# Fitting a nanobody to a DUF4911 domain-containing protein

This site on a DUF4911 domain-containing protein from Flammeovirga poses a mixed chemical problem. Leucine-rich helices lie beside a strand with exposed backbone groups and several charged side chains, so a binder must cover oily surface without stranding polar atoms away from water.

Target sequence: MSIYHSLFDLMLGKWMLFHNKNYPSGKILKITTAWIDYLNTYQLSITIQQTEQESTLVRIPLEYDSEDYYIKLLRGSLGVLFDSKEELDEELVSQH

Starting nanobody: EVQLVESGGGLVQAGGSLRLSCVASGITISTRMTAWYRQPPGNERDWVATIWGDLTVYADSVKGRFTVSRDNAKNTLYLQMNSLEPEDTATYYCWDNTKQIWGQGTLVTVSS

Predicted structure:
Amino acid sequence: MSIYHSLFDLMLGKWMLFHNKNYPSGKILKITTAWIDYLNTYQLSITIQQTEQESTLVRIPLEYDSEDYYIKLLRGSLGVLFDSKEELDEELVSQH
Amino acid sequence: EVQLVESGGGLVQAGGSLRLSCVASGITISTRMTAWYRQPPGNERDWVATIWGDLTVYADSVKGRFTVSRDNAKNTLYLQMNSLEPEDTATYYCWDNTKQIWGQGTLVTVSS
Repeated sequence: MSIYHSLFDLMLGKWMLFHNKNYPSGKILKITTAWIDYLNTYQLSITIQQTEQESTLVRIPLEYDSEDYYIKLLRGSLGVLFDSKEELDEELVSQH
Repeated sequence: EVQLVESGGGLVQAGGSLRLSCVASGITISTRMTAWYRQPPGNERDWVATIWGDLTVYADSVKGRFTVSRDNAKNTLYLQMNSLEPEDTATYYCWDNTKQIWGQGTLVTVSS
């Protein structure tokens, strides 16, 4: 099993608050990566559930040649990961 | 209240070893994405290693020399540093992703 599969297993079911506030917060339902030819880089695709009835596919193109995208995730560069909805909601209240 | 407190820094000769500790309170580190960073004098803070569950990952500059580990009963994160080089001189910080907090740091000085 690659380090990417282990990392994605750890992230599934976590609650994400992205540093980029244009992306919605919520529960991570799915994570995939794919090479995107016209961008000449990998794209990280994260399915975020905001409510029981609403989810959004967040697409993040990864910078070519900067570093492996798993390091970006492990440095917390994309956002904050919470174990529960309550923790995420507490952080959202504190941020207004 | 959530706190991270680093300790174990000091002066060591090149080739030597040190073990750093980070004691956490107010959070349980066994399920958290936690990491070690370091800030060399006059430079930016650099990532060293991350531990999250059973996953451990290291910066290329420390692979094979440093080992991150955790004692869940003591709620403590460790960094074992072997084969130290003068370039490893820095203030070492532990970090928790969820709370976005840092410890106060512990200084490691490696003399040639």

All structures and binding effects here are predicted by computation rather than measured in a laboratory. Numbering is sequential along each chain, not by an antibody scheme. Each variant changes the working design, the best nanobody so far.

## CDR2 and its neighboring loops

Binder Thr50 rests against target Leu74 and hydrogen-bonds to its backbone. What does T50E do?

Result: It is predicted to be strongly deleterious, and no reliable binding pose emerges. A longer, charged side chain probably fits poorly against this leucine.

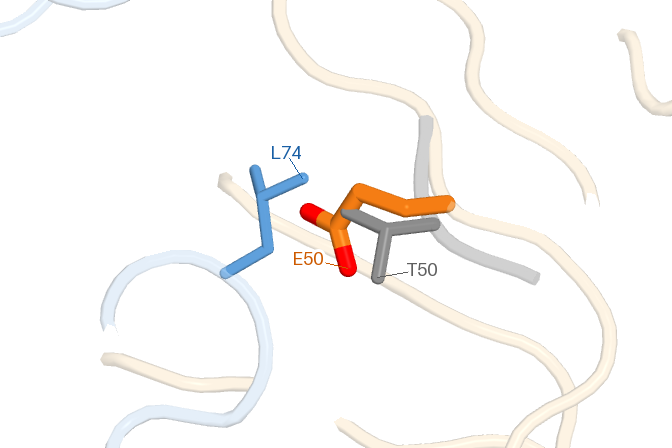
T50E beside target Leu74, with the old side chain gray, the new one orange and target residues blue. Throughout, dashed lines are the polar contacts of just the one model drawn; some don't hold up in repeat predictions, and the text doesn't count them.

What follows from L55G, which removes the side chain touching target Ile3, Leu7 and Leu10?

Result: The change is expected to hurt badly, and the nanobody's placement becomes uncertain. Lost hydrophobic cover and a floppier loop are both plausible causes.

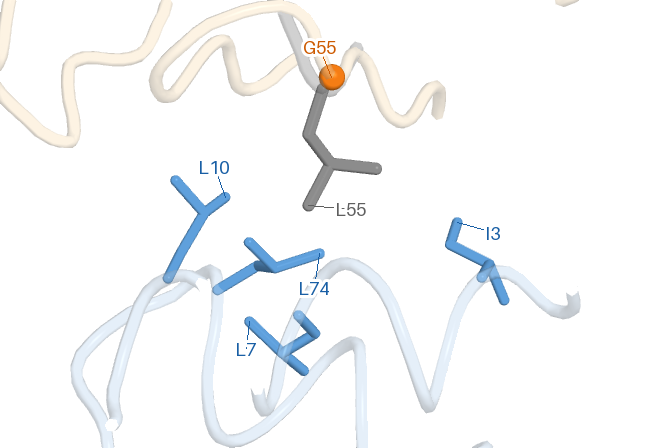
L55G laid onto the earlier pose, with target Ile3, Leu7, Leu10 and Leu74.

Binder Thr31 hydrogen-bonds to target Asp83, while binder Thr98 bonds to the target's Leu81 backbone and touches Phe82. How do T31N and T98I fare together?

Result: The pair is predicted to be strongly deleterious. With no dependable pose, neither change can be singled out.

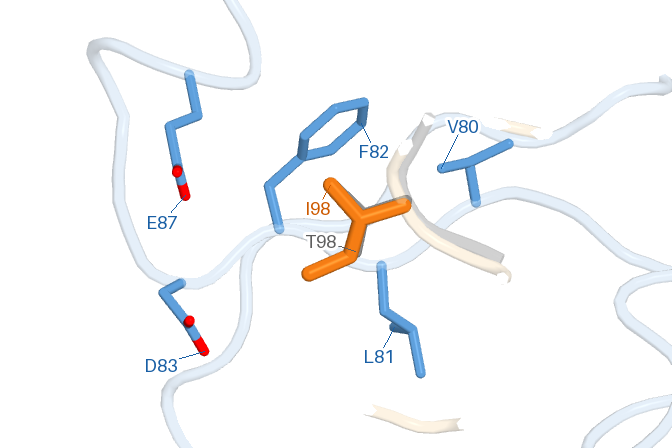
T98I near target Leu81, Phe82 and Asp83.

Binder Val57 touches target Ile3 and Leu74. What does V57F do?

Result: It is predicted to be neutral and is not kept. The ring also reaches target Leu7, but binder Met33 loses target Leu74, so gains and losses may cancel.

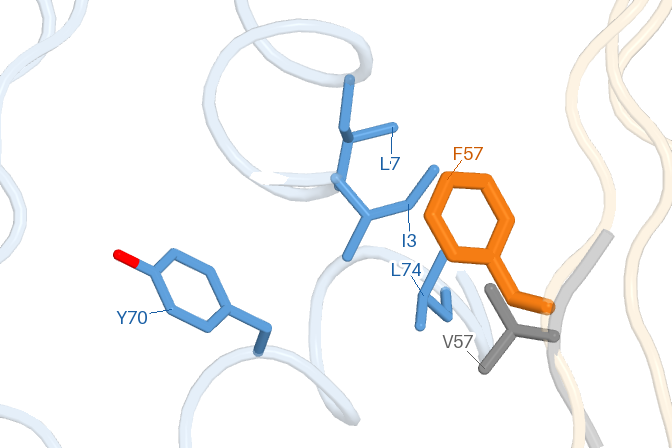
V57F among target Ile3, Leu7, Tyr70 and Leu74.

Binder Trp52 lies against target Leu7, Leu10, Met11, Lys14 and Leu81, and binder Gln100 against target Val80. What about W52I with Q100R?

Result: Together they are expected to hurt. Arg100 adds a salt bridge to target Glu91, but Ile52 retains only Leu10. The lost packing may outweigh the new charge pair.

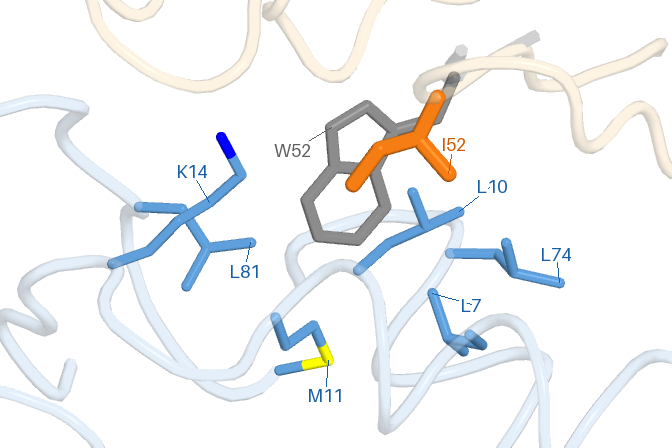
W52I facing target Leu7, Leu10, Met11, Lys14 and Leu81.

How does L55T fare, replacing the leucine that covers target Ile3, Leu7 and Leu10?

Result: The prediction is neutral, so leucine stays. Thr55 touches only Ile3, and binder Thr31 loses its bond to target Asp83. Unlike glycine, threonine may preserve the loop's shape.

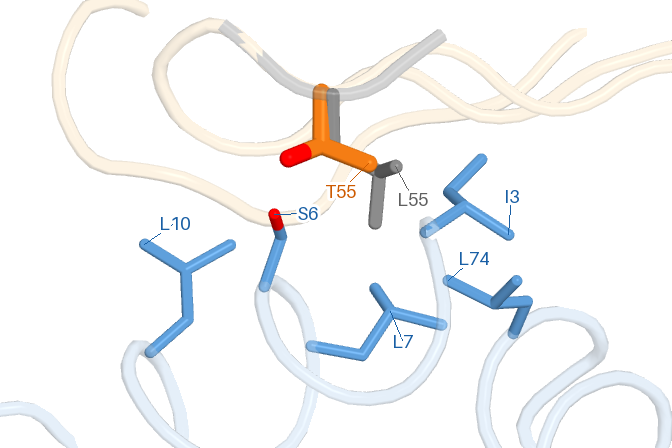
L55T beside target Ile3, Leu7 and Leu10.

Binder Thr98 bonds to the target's Leu81 backbone and leans on Phe82. What happens with T98S?

Result: This is also predicted to be neutral and is set aside. Ser98 bonds instead to target Glu87 and the Asp83 backbone. New salt bridges nearby may offset lost contacts, including binder Asn97's bond to target Gly79.

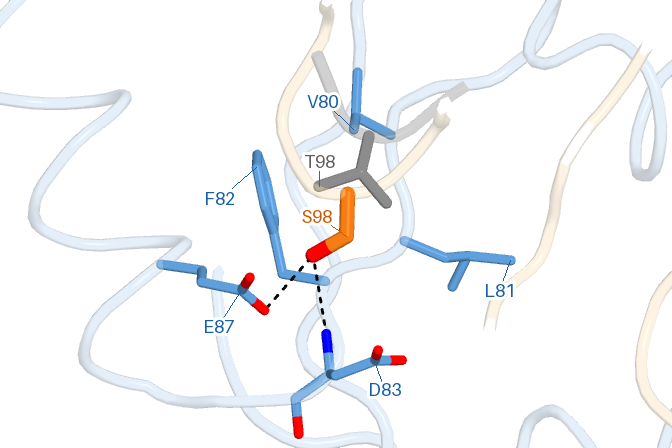
T98S with target Leu81, Phe82, Asp83 and Glu87.

## The helical face and adjoining strand

What does W52F do where tryptophan meets target Leu7, Leu10, Met11, Lys14 and Leu81?

Result: It is predicted to be beneficial and enters the working design. Phe52 keeps the same partners. Binder Thr31 gains a backbone hydrogen bond to target Lys14, while binder Tyr37 loses its bond to target Arg75. The smaller ring may settle in more easily.

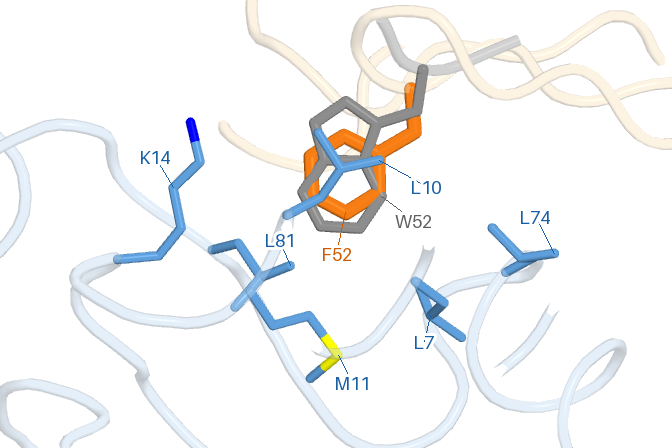
W52F among target Leu7, Leu10, Met11, Lys14 and Leu81.

Binder Val57 touches target Ile3 and Leu74, and binder Asn97 bonds to the target backbone at Gly79 and Leu81. How does V57A with N97Q compare?

Result: The pair is expected to help, and both changes carry forward. Ala57 keeps Leu74, while Gln97 keeps the backbone bonds and adds target Val80. Less bulk at 57 or more reach at 97 could be responsible.

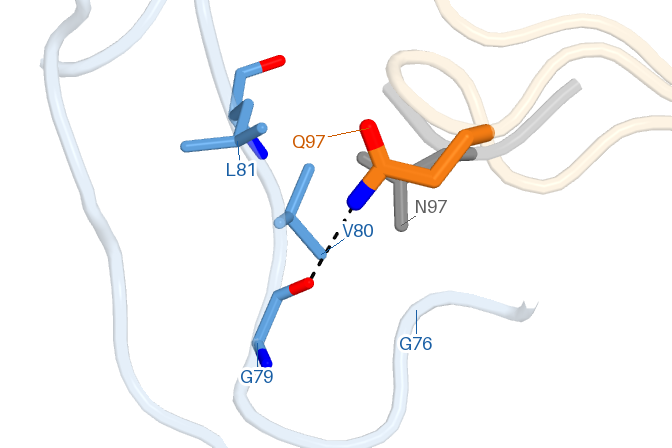
N97Q along target Gly79, Val80 and Leu81.

Binder Ala57 now touches only target Leu74. What does A57F do?

Result: It is expected to hurt greatly. Phe57 adds target Ile3 and Leu7, but binder Thr50 loses its bond to Leu74, and binder Thr31 its bond to target Lys14. The ring may displace its neighbors. Its earlier neutral showing is against valine, in a different background.

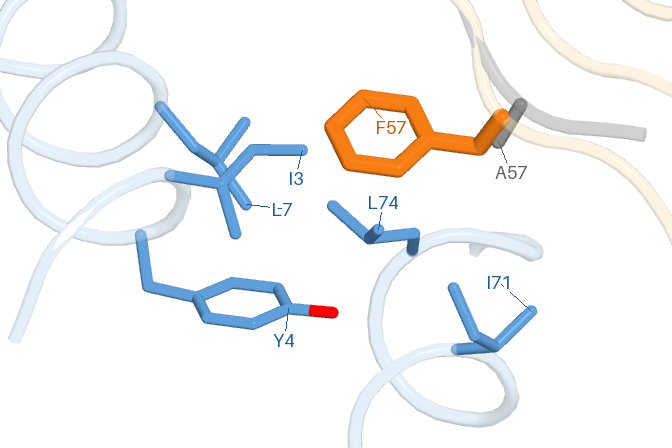
A57F near target Ile3, Leu7 and Leu74.

Binder Arg32 forms a salt bridge with target Glu87, and binder Ala57 meets target Leu74. What follows from R32L with A57P?

Result: The variant is predicted to be strongly deleterious. Pro57 keeps Leu74, but Leu32 only grazes target Asp83. The missing salt bridge, backbone strain from proline, or both may matter.

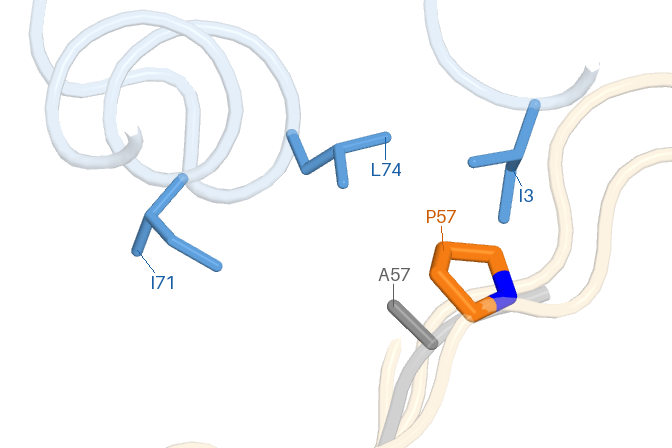
A57P beside target Ile3, Ile71 and Leu74.

## The polar rim and the leucine patch

Binder Thr31 hydrogen-bonds to target Asp83 and, through its backbone, to target Lys14. How does T31Y fare?

Result: It is expected to hurt substantially. Tyr31 finds no stable partner, and binder Arg32 loses its salt bridge to target Glu87. The bulky ring probably disturbs the loop.

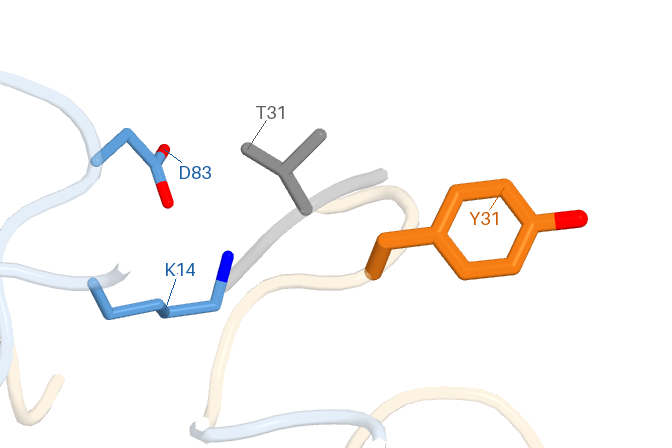
T31Y near target Lys14 and Asp83.

Binder Thr50 bonds to and touches target Leu74, while binder Leu55 now covers target Ser6, Leu7, Leu10 and Leu74. What about T50I with L55S?

Result: A strongly deleterious effect is predicted. The nanobody shifts and loses CDR1 polar contacts. Ile50 touches Leu10 and Leu74 without the hydrogen bond, and Ser55 merely brushes Leu10. Either change could unseat it.

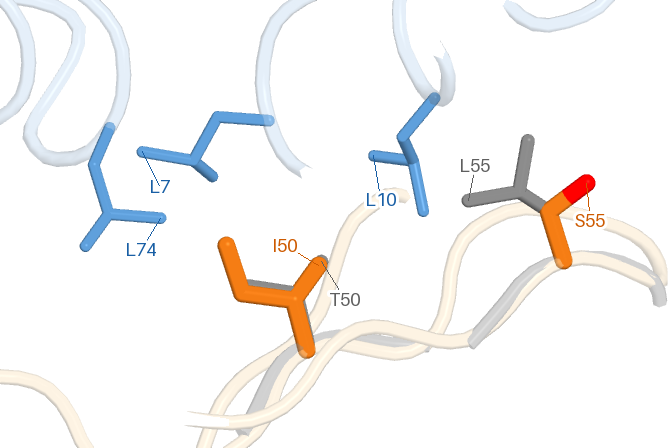
L55S and T50I, with the old binder laid onto the new pose, near target Leu7, Leu10 and Leu74.

Binder Phe52 contacts target Leu7, Leu10, Lys14 and Leu81. What does the added hydroxyl of F52Y do?

Result: It is predicted to be deleterious. Tyr52 bonds to the Leu10 backbone and reaches target Leu74, but both it and binder Thr31 lose Lys14. The new bond may not repay the cost of burying a hydroxyl.

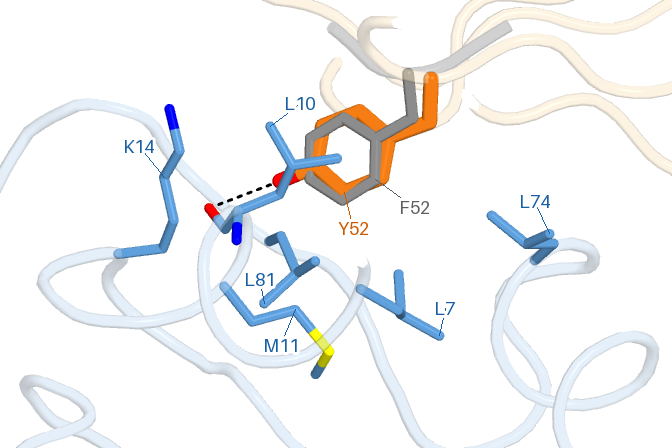
F52Y among target Leu7, Leu10, Lys14, Leu74 and Leu81.

Binder Thr31 bonds to target Lys14 and Asp83, and binder Leu55 covers target Ser6, Leu7, Leu10 and Leu74. How do T31D and L55I fare?

Result: They are expected to hurt. Ile55 adds target Ile3 and Tyr70, but Asp31 holds no lasting contact and binder Arg32 loses its salt bridge. Repulsion from the acidic rim is a plausible cause.

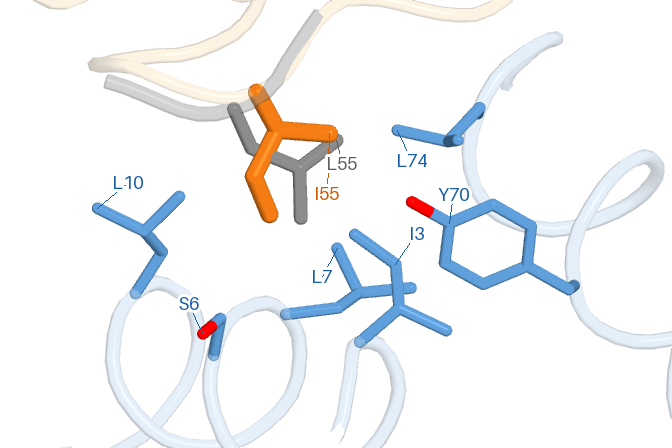
L55I with target Ile3, Ser6, Leu7, Leu10, Tyr70 and Leu74.

## CDR3 and the wider interface

Binder Thr98 still bonds to the target's Leu81 backbone and touches Phe82. What does T98P do?

Result: It is expected to help and joins the working design. Pro98 rests on target Asp83, binder Lys99 meets target Glu87, and the backbone of binder Thr56 bonds to target Tyr70. Binder Thr31 and Gln97 lose hydrogen bonds, so contacts alone do not explain the gain. Proline may stiffen the loop favorably.

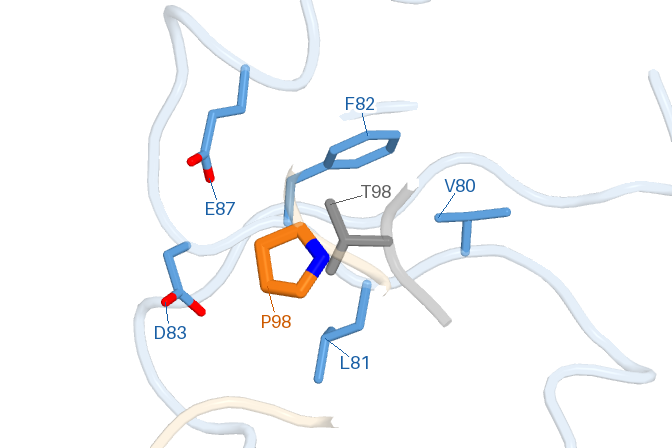
T98P near target Leu81, Phe82, Asp83 and Glu87.

Binder Thr50 bonds to and touches target Leu74, and binder Leu55 now meets target Ser6, Leu7, Leu10 and Tyr70. What follows from T50S with L55F?

Result: The pair is predicted to be strongly deleterious. Ser50 preserves threonine's interactions and Phe55 adds Leu74, so the contacts leave this outcome unexplained.

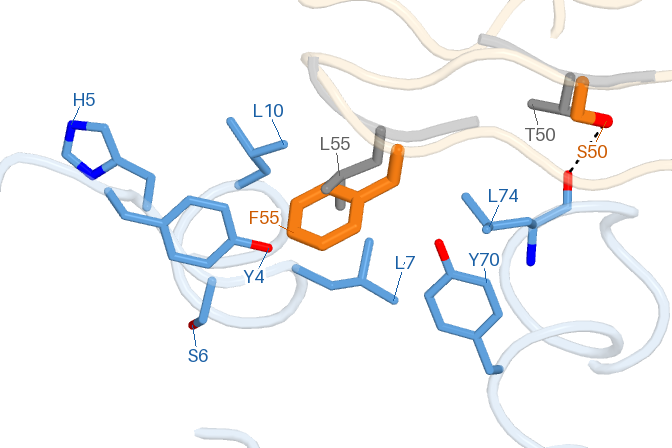
L55F and T50S with target Ser6, Leu7, Leu10, Tyr70 and Leu74.

Binder Phe52 now spans target Leu7, Leu10, Lys14, Leu74 and Leu81, while binder Gln97 touches target Val80. How does F52L with Q97N compare?

Result: It is expected to hurt severely. Asn97 restores bonds to the target backbone at Gly79 and Leu81, but Leu52 reaches only Leu10. As with isoleucine, losing the ring is the likely cost, though neither variant isolates it.

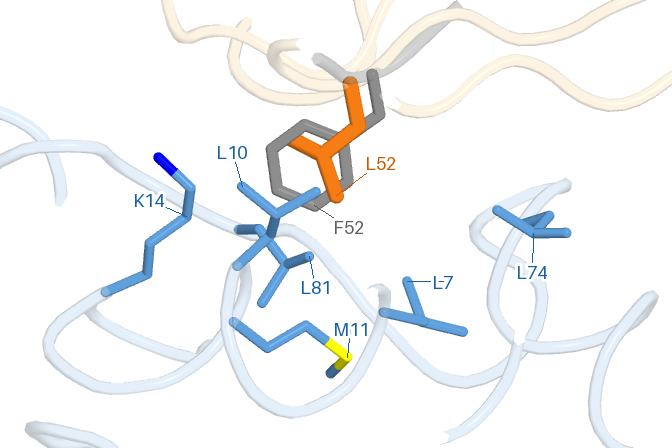
F52L facing target Leu7, Leu10, Lys14, Leu74 and Leu81.

Binder Arg32 now forms salt bridges with target Asp83 and Glu87, and binder Pro98 touches Asp83. What about R32Q with P98R?

Result: The prediction is strongly deleterious. Arg98 pairs with Glu87 and touches target Val80 and Phe82, but Gln32 has no steady partner. The nanobody shifts, separating its Thr50 from target Leu74. Where the positive charge sits may matter, as may the lost proline.

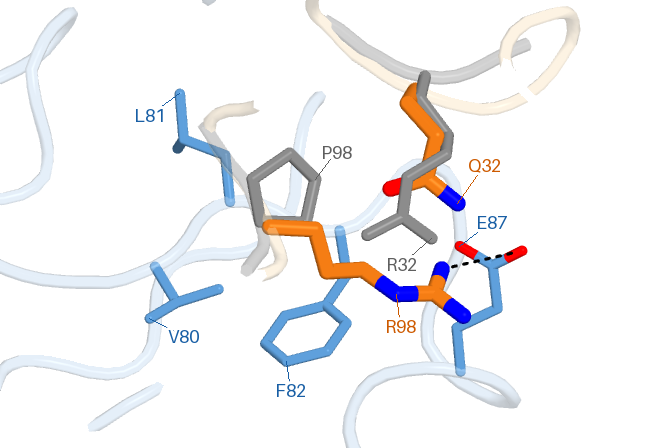
P98R and R32Q, with the old binder laid onto the new pose, near target Val80, Phe82 and Glu87.

## What the target wants

The best design carries W52F, V57A, N97Q and T98P. It is predicted to bind far better than the start, with a confidently modelled interface.

Final nanobody: EVQLVESGGGLVQAGGSLRLSCVASGITISTRMTAWYRQPPGNERDWVATIFGDLTAYADSVKGRFTVSRDNAKNTLYLQMNSLEPEDTATYYCWDQPKQIWGQGTLVTVSS

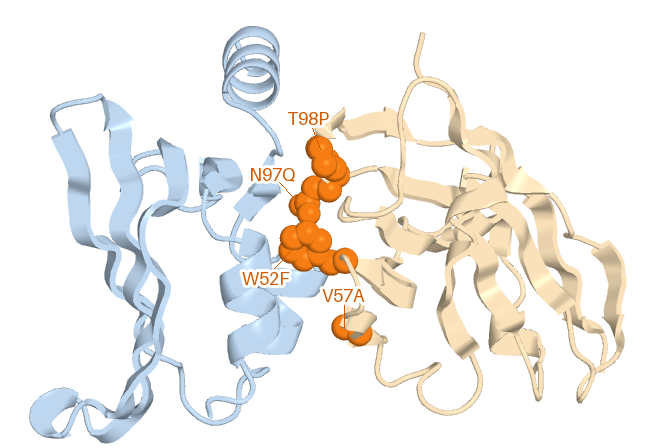
The final complex, with the target pale blue, the binder pale orange and side chains that differ from the start as orange spheres.

On the leucine-rich face, the predictions favor phenylalanine at binder position 52 over tryptophan or tyrosine, and variants lacking the ring fare poorly. They favor binder Thr50 against target Leu74, with leucine or threonine at 55 and alanine over phenylalanine at 57.

Along the strand and acidic rim, they favor binder Arg32 facing target Asp83 and Glu87, although its replacements all come with another change. Threonine suits binder position 31 and proline suits 98. Binder Gln97 lies on target Val80, but its predicted benefit cannot be separated from that of Ala57.

The predictions argue against glutamate at 50, glycine at 55, and bulky or probably acidic residues at 31. Extra contacts are no guarantee of improvement, especially when they come at the expense of the aromatic packing at 52, the hydrogen bond from 50 or the salt bridges from 32.